# Shaping a minibinder against lumazine synthase

The target is 6,7-dimethyl-8-ribityllumazine synthase from Pentapetalae.

Target sequence: MFSCDSCGLFSLTNFIWGQHKVVARFNEIVTKQLLEGALETFKKYSVREEDIDVVWVPGSFEIGVVADRLGRSRNYHAVLCIGAVIRGDTSHYEAVANTAASGVFSAGLNSGVPCIFGVLTCDNMEQALNRAGGKSGNKGAEAAVTAIEMASLFEHHLK

Starting binder sequence: MLTFEEFVEYMKESMREKGQNPDGPPEAMEEAAKMLYKFYKESGGSEESLKLLAKVFREQMAPFDSDDNQ

Computed backbone of the complex, before any changes:
């Protein structure tokens, strides 16, 4: 039986420049399903609900800053960052995804707490829904397993 | 214990073995490798931790690989 005392969770809403308000609404739908998959995974692995804090962030640029603060708090065994980036502008799409990932990884490096990037990068809403509990599984659930594995392996290196 | 450069090559070779493009976005790859290498060293550099971290690296880089680009 795998056991984890605490994990941090994030949901990323991709609302870039307001130019894609429809995309932002659909991102919230996808992100909610990713979060549900992650929570079901934590429950399956006996992570108690009281050991999970969910923090919603307004956008992709904030995810790294918030992850860093949560990691530095030393209250968490892992920080799982959940969200979706759906292509609306090629230059913004790639920049948003790269910035979010780099921020999350830098937060892990700097805080010493595993920070896991569970953000979908998809071309369209159909692809996103397929990976958020559809025919292609749930990427939030997959990222939750990774967070649990990292937290378990490195538990003794916290504090 | 691998050096950082050897660790990065191990990660890239692991990607190649699974058919992933080992040349993803440079900044994201570098930060992921640095984070995972820190944990690799803290684990004592065991083969078991190396294999887990290679799996994690592949999973963390998957969003930047074209998996539906046909």
């Amino acid at each position: 039986m795998f056991s984890c005392d605490s994990c941090g969770l994030f949901s990323l809403t991709n609302f870039i420049w307001g130019q894609h308000k429809v995309v932002a609404r659909f991102n919230e739908i996808v992100t909610k399903q990713l979060l549900e998959g992650a929570l079901e995974t934590f429950k399956k692995y006996s992570v108690r609900e009281e050991d999970i804090d969910v923090v919603w962030v307004p956008g992709s640029f904030e995810i790294g800053v918030v992850a860093d603060r949560l990691g530095r708090s030393r209250n968490y065994h892992a920080v799982l960052c959940i969200g979706a980036v759906i292509r609306g502008d090629t230059s913004h799409y790639e920049a948003v995804a790269n910035t979010a990932a780099s921020g999350v990884f830098s937060a892990g490096l700097n805080s010493g707490v595993p920070c896991i990037f569970g953000v979908l990068t998809c071309d369209n809403m159909e692809q996103a829904l397929n990976r958020a509990g559809g025919k292609s599984g749930n990427k939030g659930a997959e990222a939750a397993v990774t967070a649990i594995e990292m937290a378990s392996l490195f538990e003794h290196h916290l504090k | 214990m691998l050096t950082f450069e050897e660790f990065v090559e191990y990660m890239k070779e692991s990607m190649r073995e699974k058919g992933q493009n080992p040349d993803g976005p440079p900044e994201a790859m570098e930060e992921a490798a640095k984070m995972l290498y820190k944990f690799y060293k803290e684990s004592g550099g065991s083969e078991e931790s190396l294999k887990l971290l290679a799996k994690v690296f592949r999973e963390q880089m998957a969003p930047f690989d074209s998996d539906d680009n046909q």

However plausible they look, the structures and binding effects described here are computed predictions, not measurements.

## The rim of the interface

Would E27→L, in the binder's helix 2, be expected to raise or lower binding?

Result: Neither; predicted binding is about the same. Glutamate and leucine both merely graze the target's S102, so a hydrophobic side chain probably finds little to bury here. The starting design remains the baseline, the best design so far.

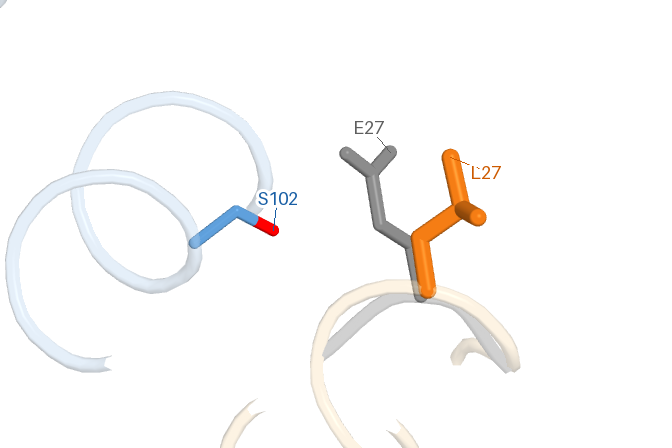
E27→L beside target S102, with the old side chain gray, the new one orange and the target blue. In every panel, a dashed line is a polar contact in that particular model; the description keeps to bonds found in a majority of the models.

Does F64→M, in helix 3, reduce the binder's affinity?

Result: Yes, predicted affinity decreases, and the change is dropped. The phenylalanine ring lies against target A97, N98, A101 and F117, whereas methionine keeps only A101. A broad, rigid ring seems to span this patch better than a flexible chain.

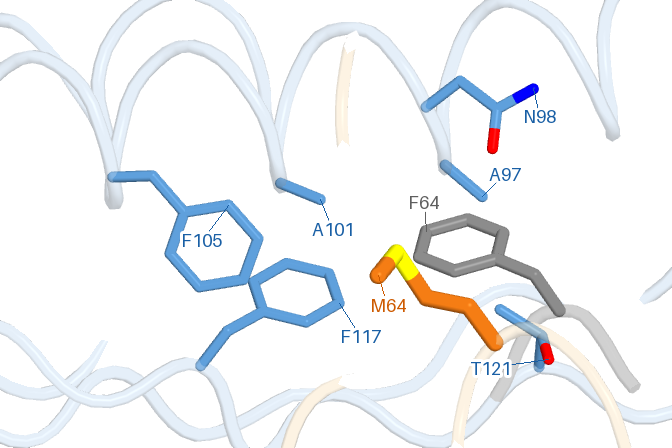
F64→M among target A97, N98, A101 and F117.

How is the thermodynamic favourability of binding affected by V56→T in helix 3 together with D68→E in the binder's tail?

Result: It is essentially unaffected in the prediction, so neither change is kept. Threonine, similar in shape to valine, preserves the contacts with target T146 and M150. Binder E68 gains a salt bridge and a backbone hydrogen bond with target R131, while binder E42 lets go of target H157. These effects may offset each other.

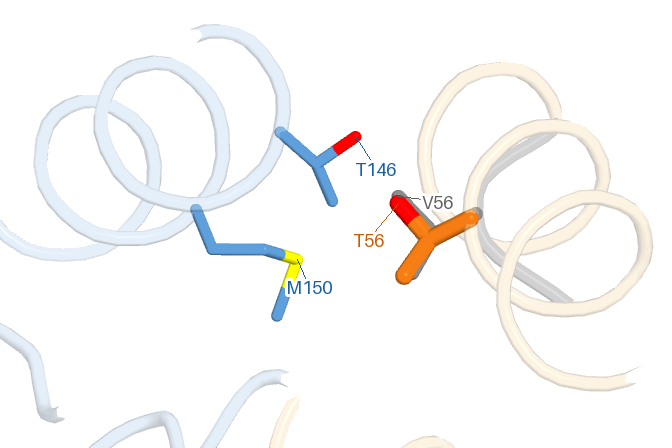
V56→T beside target T146 and M150.

Would S43→Q, in the binder's helix 2, raise or lower binding?

Result: Lower it greatly, the prediction says, and the baseline stands. Serine sits against target F154, and the variant cannot be placed reliably on the target. The longer glutamine may simply lack room.

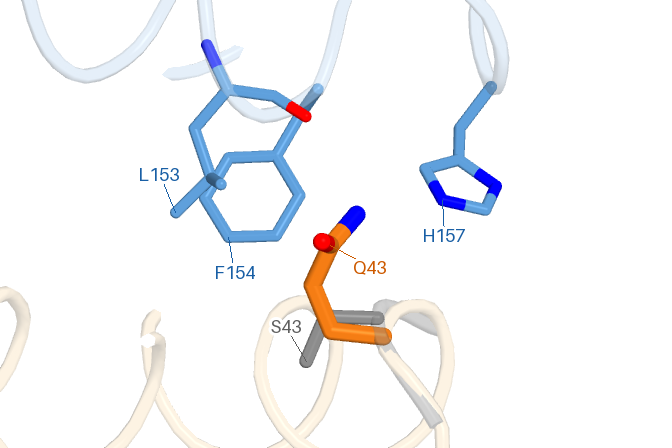
S43→Q laid onto the baseline pose, near target L153, F154 and H157.

## Around the target helix bearing E149 and M150

Does E59→R, in helix 3, reduce the binder's affinity?

Result: No, predicted affinity increases, and this variant becomes the baseline. Arginine keeps the hydrogen bond to target T146 and adds a salt bridge to target E149. Trading a negative charge for a positive one near that acid probably explains the gain, although contacts also shift elsewhere.

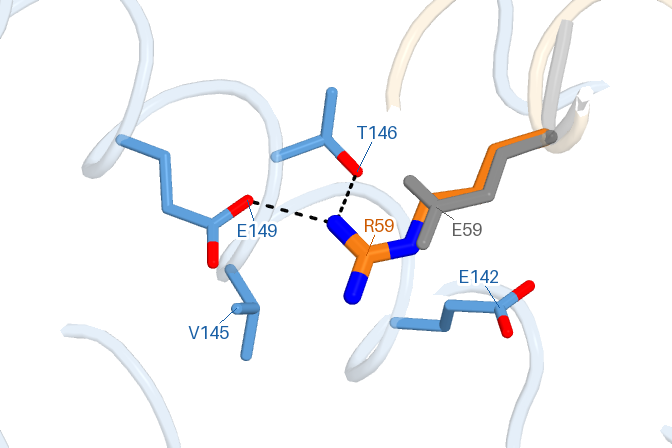
E59→R with target E142, V145, T146 and E149.

How does F39→G, in the binder's helix 2, affect the favourability of binding?

Result: Computed favourability falls steeply, so F39 stays. Its ring reaches from target G112, V113 and P114 in a loop across to M150 and F154 in a helix. With glycine, no dependable pose emerges. Removing the ring likely leaves a cavity, and glycine may also loosen the binder's helix.

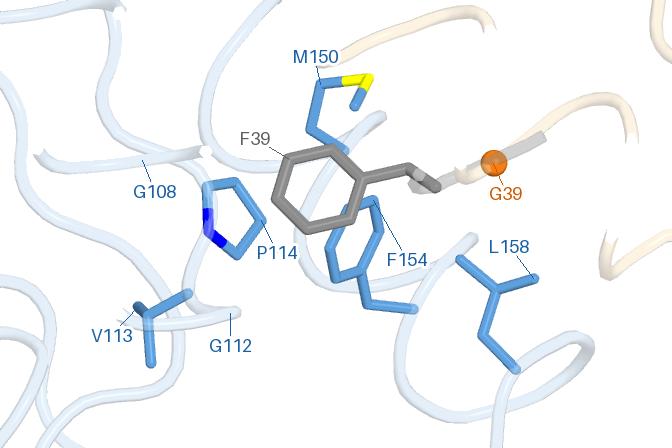
F39→G among target G112, V113, P114, M150 and F154.

Would A32→N and K38→S in the binder's helix 2, with L53→W and R59→N in helix 3, raise or lower binding?

Result: Predicted binding is far lower, and the set is discarded. In the baseline, binder A32 meets target F105, K38 meets target L109, L53 meets target M150 and L153, and R59 pairs with target E149. The variant's placement is uncertain. Crowding by tryptophan or loss of the salt bridge could contribute, but no single change can be blamed.

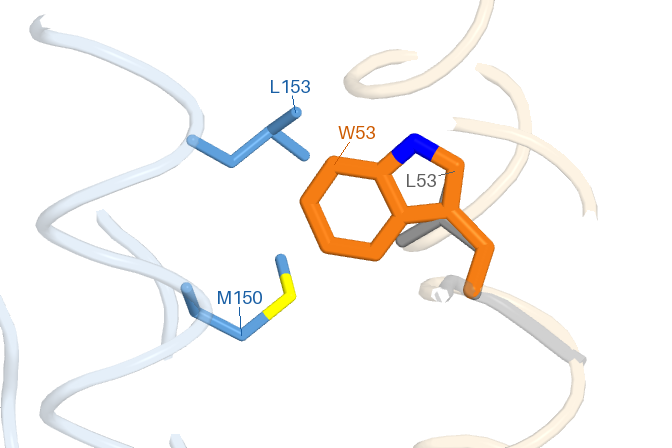
L53→W laid onto the baseline pose, beside target M150 and L153.

## Along the target helix from N98 to L109

Does A28→V in helix 2, combined with D68→S in the tail, reduce the binder's affinity?

Result: No, modelled affinity rises, and both changes enter the baseline. Alanine only skims target A101, S102 and F105, while valine settles against N98, A101 and F105. Binder S68 brushes target R131, where aspartate had no lasting contact. Binder D67 also leaves the vicinity of the like-charged target D123, though binder Q70 loses a hydrogen bond to R131. Fuller packing, less repulsion or both may be responsible.

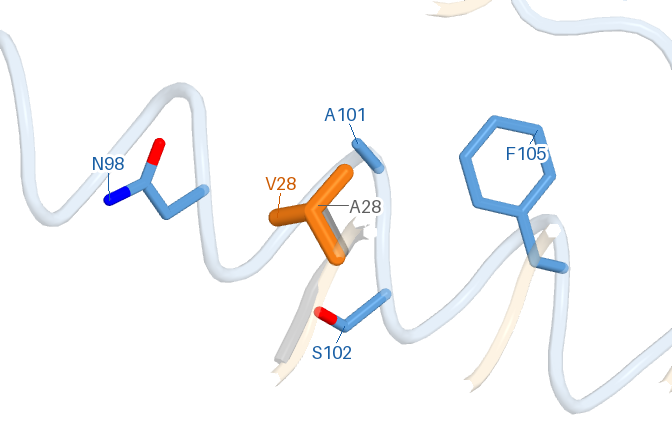
A28→V facing target N98, A101, S102 and F105.

What does V28→N, at the same binder position, do to the favourability of binding?

Result: It drops sharply in the prediction, and valine is retained. Asparagine forms hydrogen bonds with target N98 and S102 but gives up the packing against A101 and F105. Polar groups must shed water to pair up, so the new bonds probably cannot repay the lost hydrophobic contact.

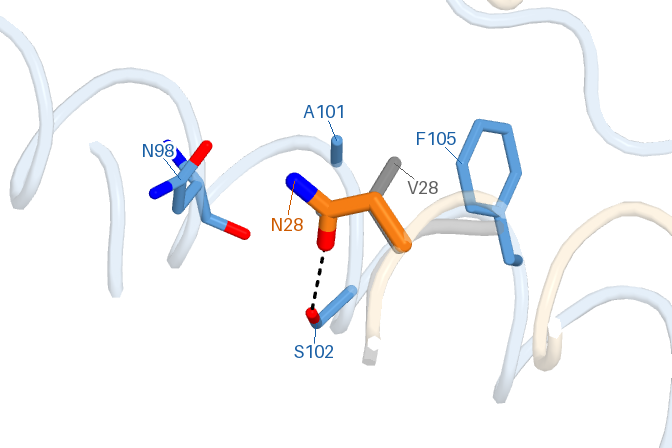
V28→N facing target N98, A101, S102 and F105.

Would E31→A, K38→F, E42→K and S43→A, all in the binder's helix 2, raise or lower binding?

Result: Raise it, by prediction, and all are carried forward. Binder A31 keeps target F105 and adds S102, while F38 keeps target L109 and adds G112. Binder K42 rests on target F154, which glutamate hardly reached. Binder A43 holds target L153 but loses serine's contact with H157, and some packing disappears elsewhere. A less polar face plausibly suits this largely hydrophobic surface, but the credit belongs to the whole set.

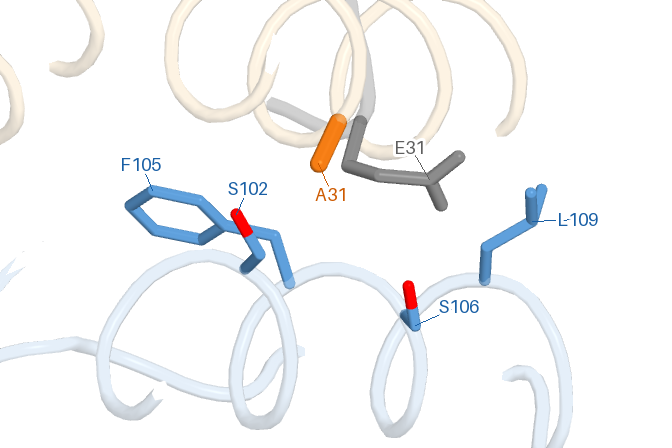
E31→A near target S102, F105, S106 and L109.

## Across the faces of binder helices 2 and 3

Does R59→Y, in helix 3, reduce the binder's affinity?

Result: Yes, affinity is predicted to decrease, so arginine stays. Tyrosine makes only glancing contact with target T146, losing both the hydrogen bond there and the salt bridge to E149. A neutral ring appears to be a poor substitute for a long, positive side chain.

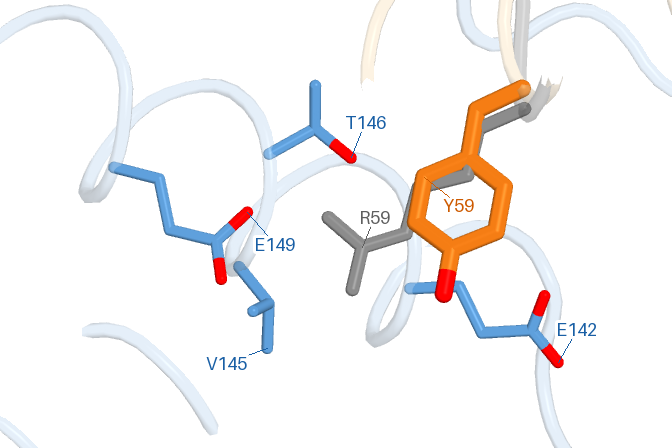
R59→Y with target E142, V145, T146 and E149.

How is the favourability of binding affected by the binder changes F39→L and R59→N?

Result: Computed favourability goes down, and neither is adopted. Leucine still reaches target P114 and F154, but no longer G112, V113 or M150. Asparagine scarcely reaches target T146 and offers E149 no salt bridge. Either loss could matter, given the earlier variants at these positions.

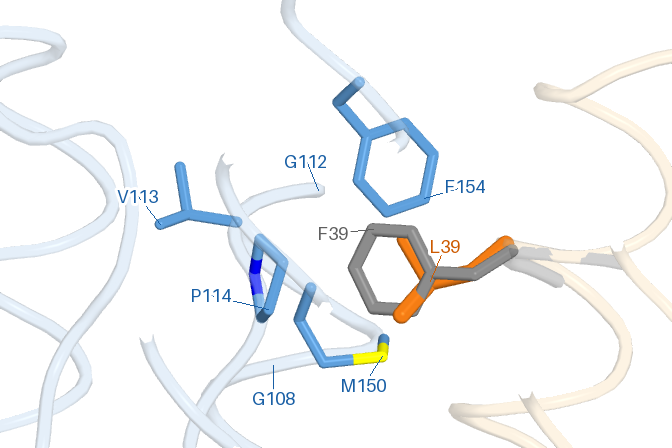
F39→L among target G112, V113, P114, M150 and F154.

Would A31→L with M35→I, a turn apart on the binder's helix 2, raise or lower binding?

Result: Binding is expected to be lower, and the baseline holds. Leucine touches target S102 and F105 just as alanine does. Isoleucine keeps target G108 and L109 but loses F105, and binder Q60 stops packing against target I116 and F117. The shorter, branched isoleucine may lack methionine's reach, though the bulkier leucine could also disturb the fit.

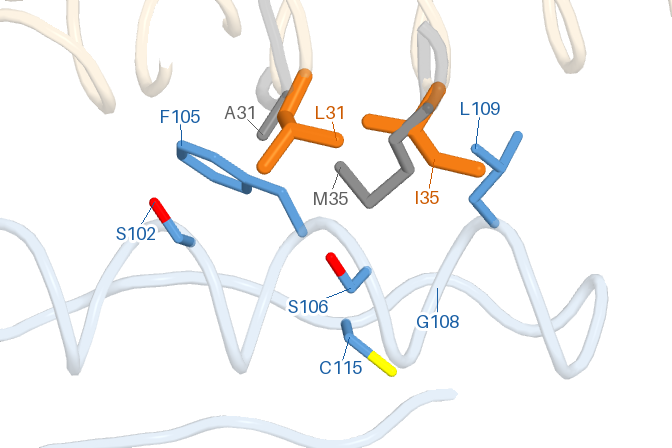
M35→I and A31→L near target S102, F105, G108 and L109.

Does L52→F, in helix 3, reduce the binder's affinity?

Result: No, predicted affinity is about steady, and leucine remains. Both side chains lie against target E149 and L153, and the ring also reaches M150. The contacts do not explain why the extra packing brings no clear benefit.

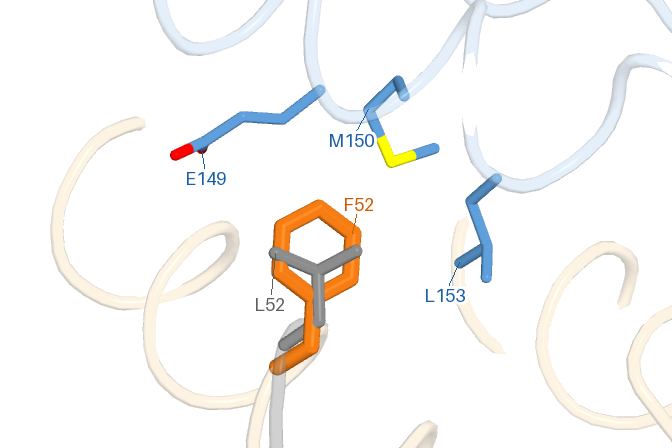
L52→F beside target E149, M150 and L153.

How do the binder changes V28→E, F38→W, K42→E and L52→D together affect the favourability of binding?

Result: It is predicted to fall a long way, and none is kept. The baseline sets V28 against target N98, A101 and F105, F38 against target L109 and G112, K42 against target F154, and L52 against target E149 and L153. The variant has no trustworthy pose. Burying acids is costly, and binder D52 might repel target E149, but the individual effects cannot be separated.

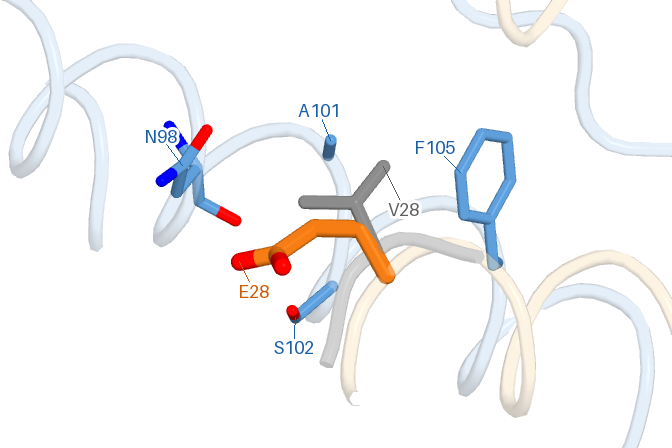
V28→E with target N98, A101, S102 and F105.

Would the binder changes A31→L, F38→R, F39→Y and Q60→R raise or lower binding?

Result: Lower it by a wide margin, according to the prediction, so the baseline is unchanged. Binder Q60 ordinarily nestles against target F105, I116 and F117 and hydrogen bonds to the F117 backbone, while binder A31, F38 and F39 supply nonpolar packing. The variant's binding geometry is unresolved. Added bulk, charge and a hydroxyl may disrupt these close fits, with no one change singled out.

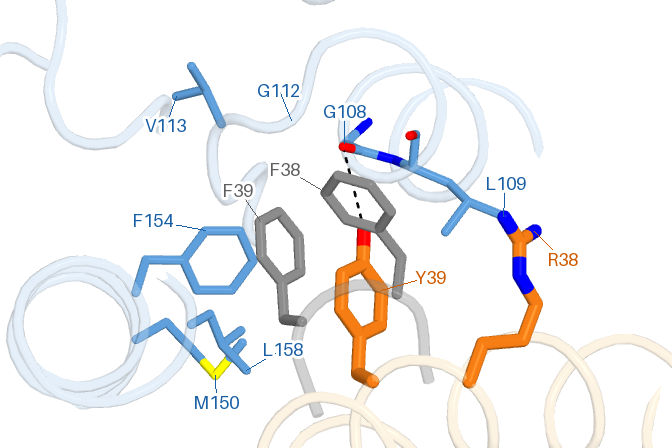
F39→Y and F38→R near target L109, G112, V113, M150 and F154.

## The whole interface

The best design overall carries A28→V, E31→A, K38→F, E42→K, S43→A, E59→R and D68→S. It is predicted to bind far better than the starting design, with a confidently modelled interface.

Final binder sequence: MLTFEEFVEYMKESMREKGQNPDGPPEVMEAAAKMLYFFYKKAGGSEESLKLLAKVFRRQMAPFDSDSNQ

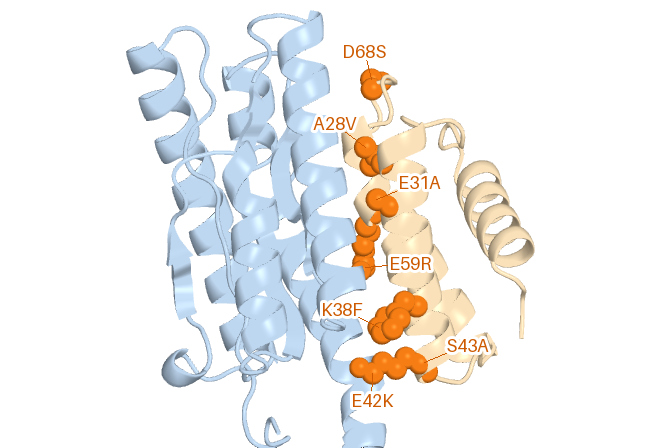
The final complex, with the target pale blue, the binder pale orange and side chains that differ from the start as orange spheres.

The predictions favor a hydrophobic binder face laid along target F105, L109, M150 and F154. On the binder, that means phenylalanine at 39 to bridge the target's loop and helix, phenylalanine at 64 to span target A101 and F117, and valine at 28 to reach target F105. Alanine at binder positions 31 and 43, methionine at 35, phenylalanine at 38 and lysine at 42 also fit, though their support comes from combined changes.

Among polar residues, the predictions favor arginine at binder position 59, engaging target T146 and E149, and the best design retains Q60 against the target's strand backbone. They argue against trimming the rings at binder positions 39 and 64, placing asparagine at 28 or glutamine at 43, and giving up the positive charge at 59.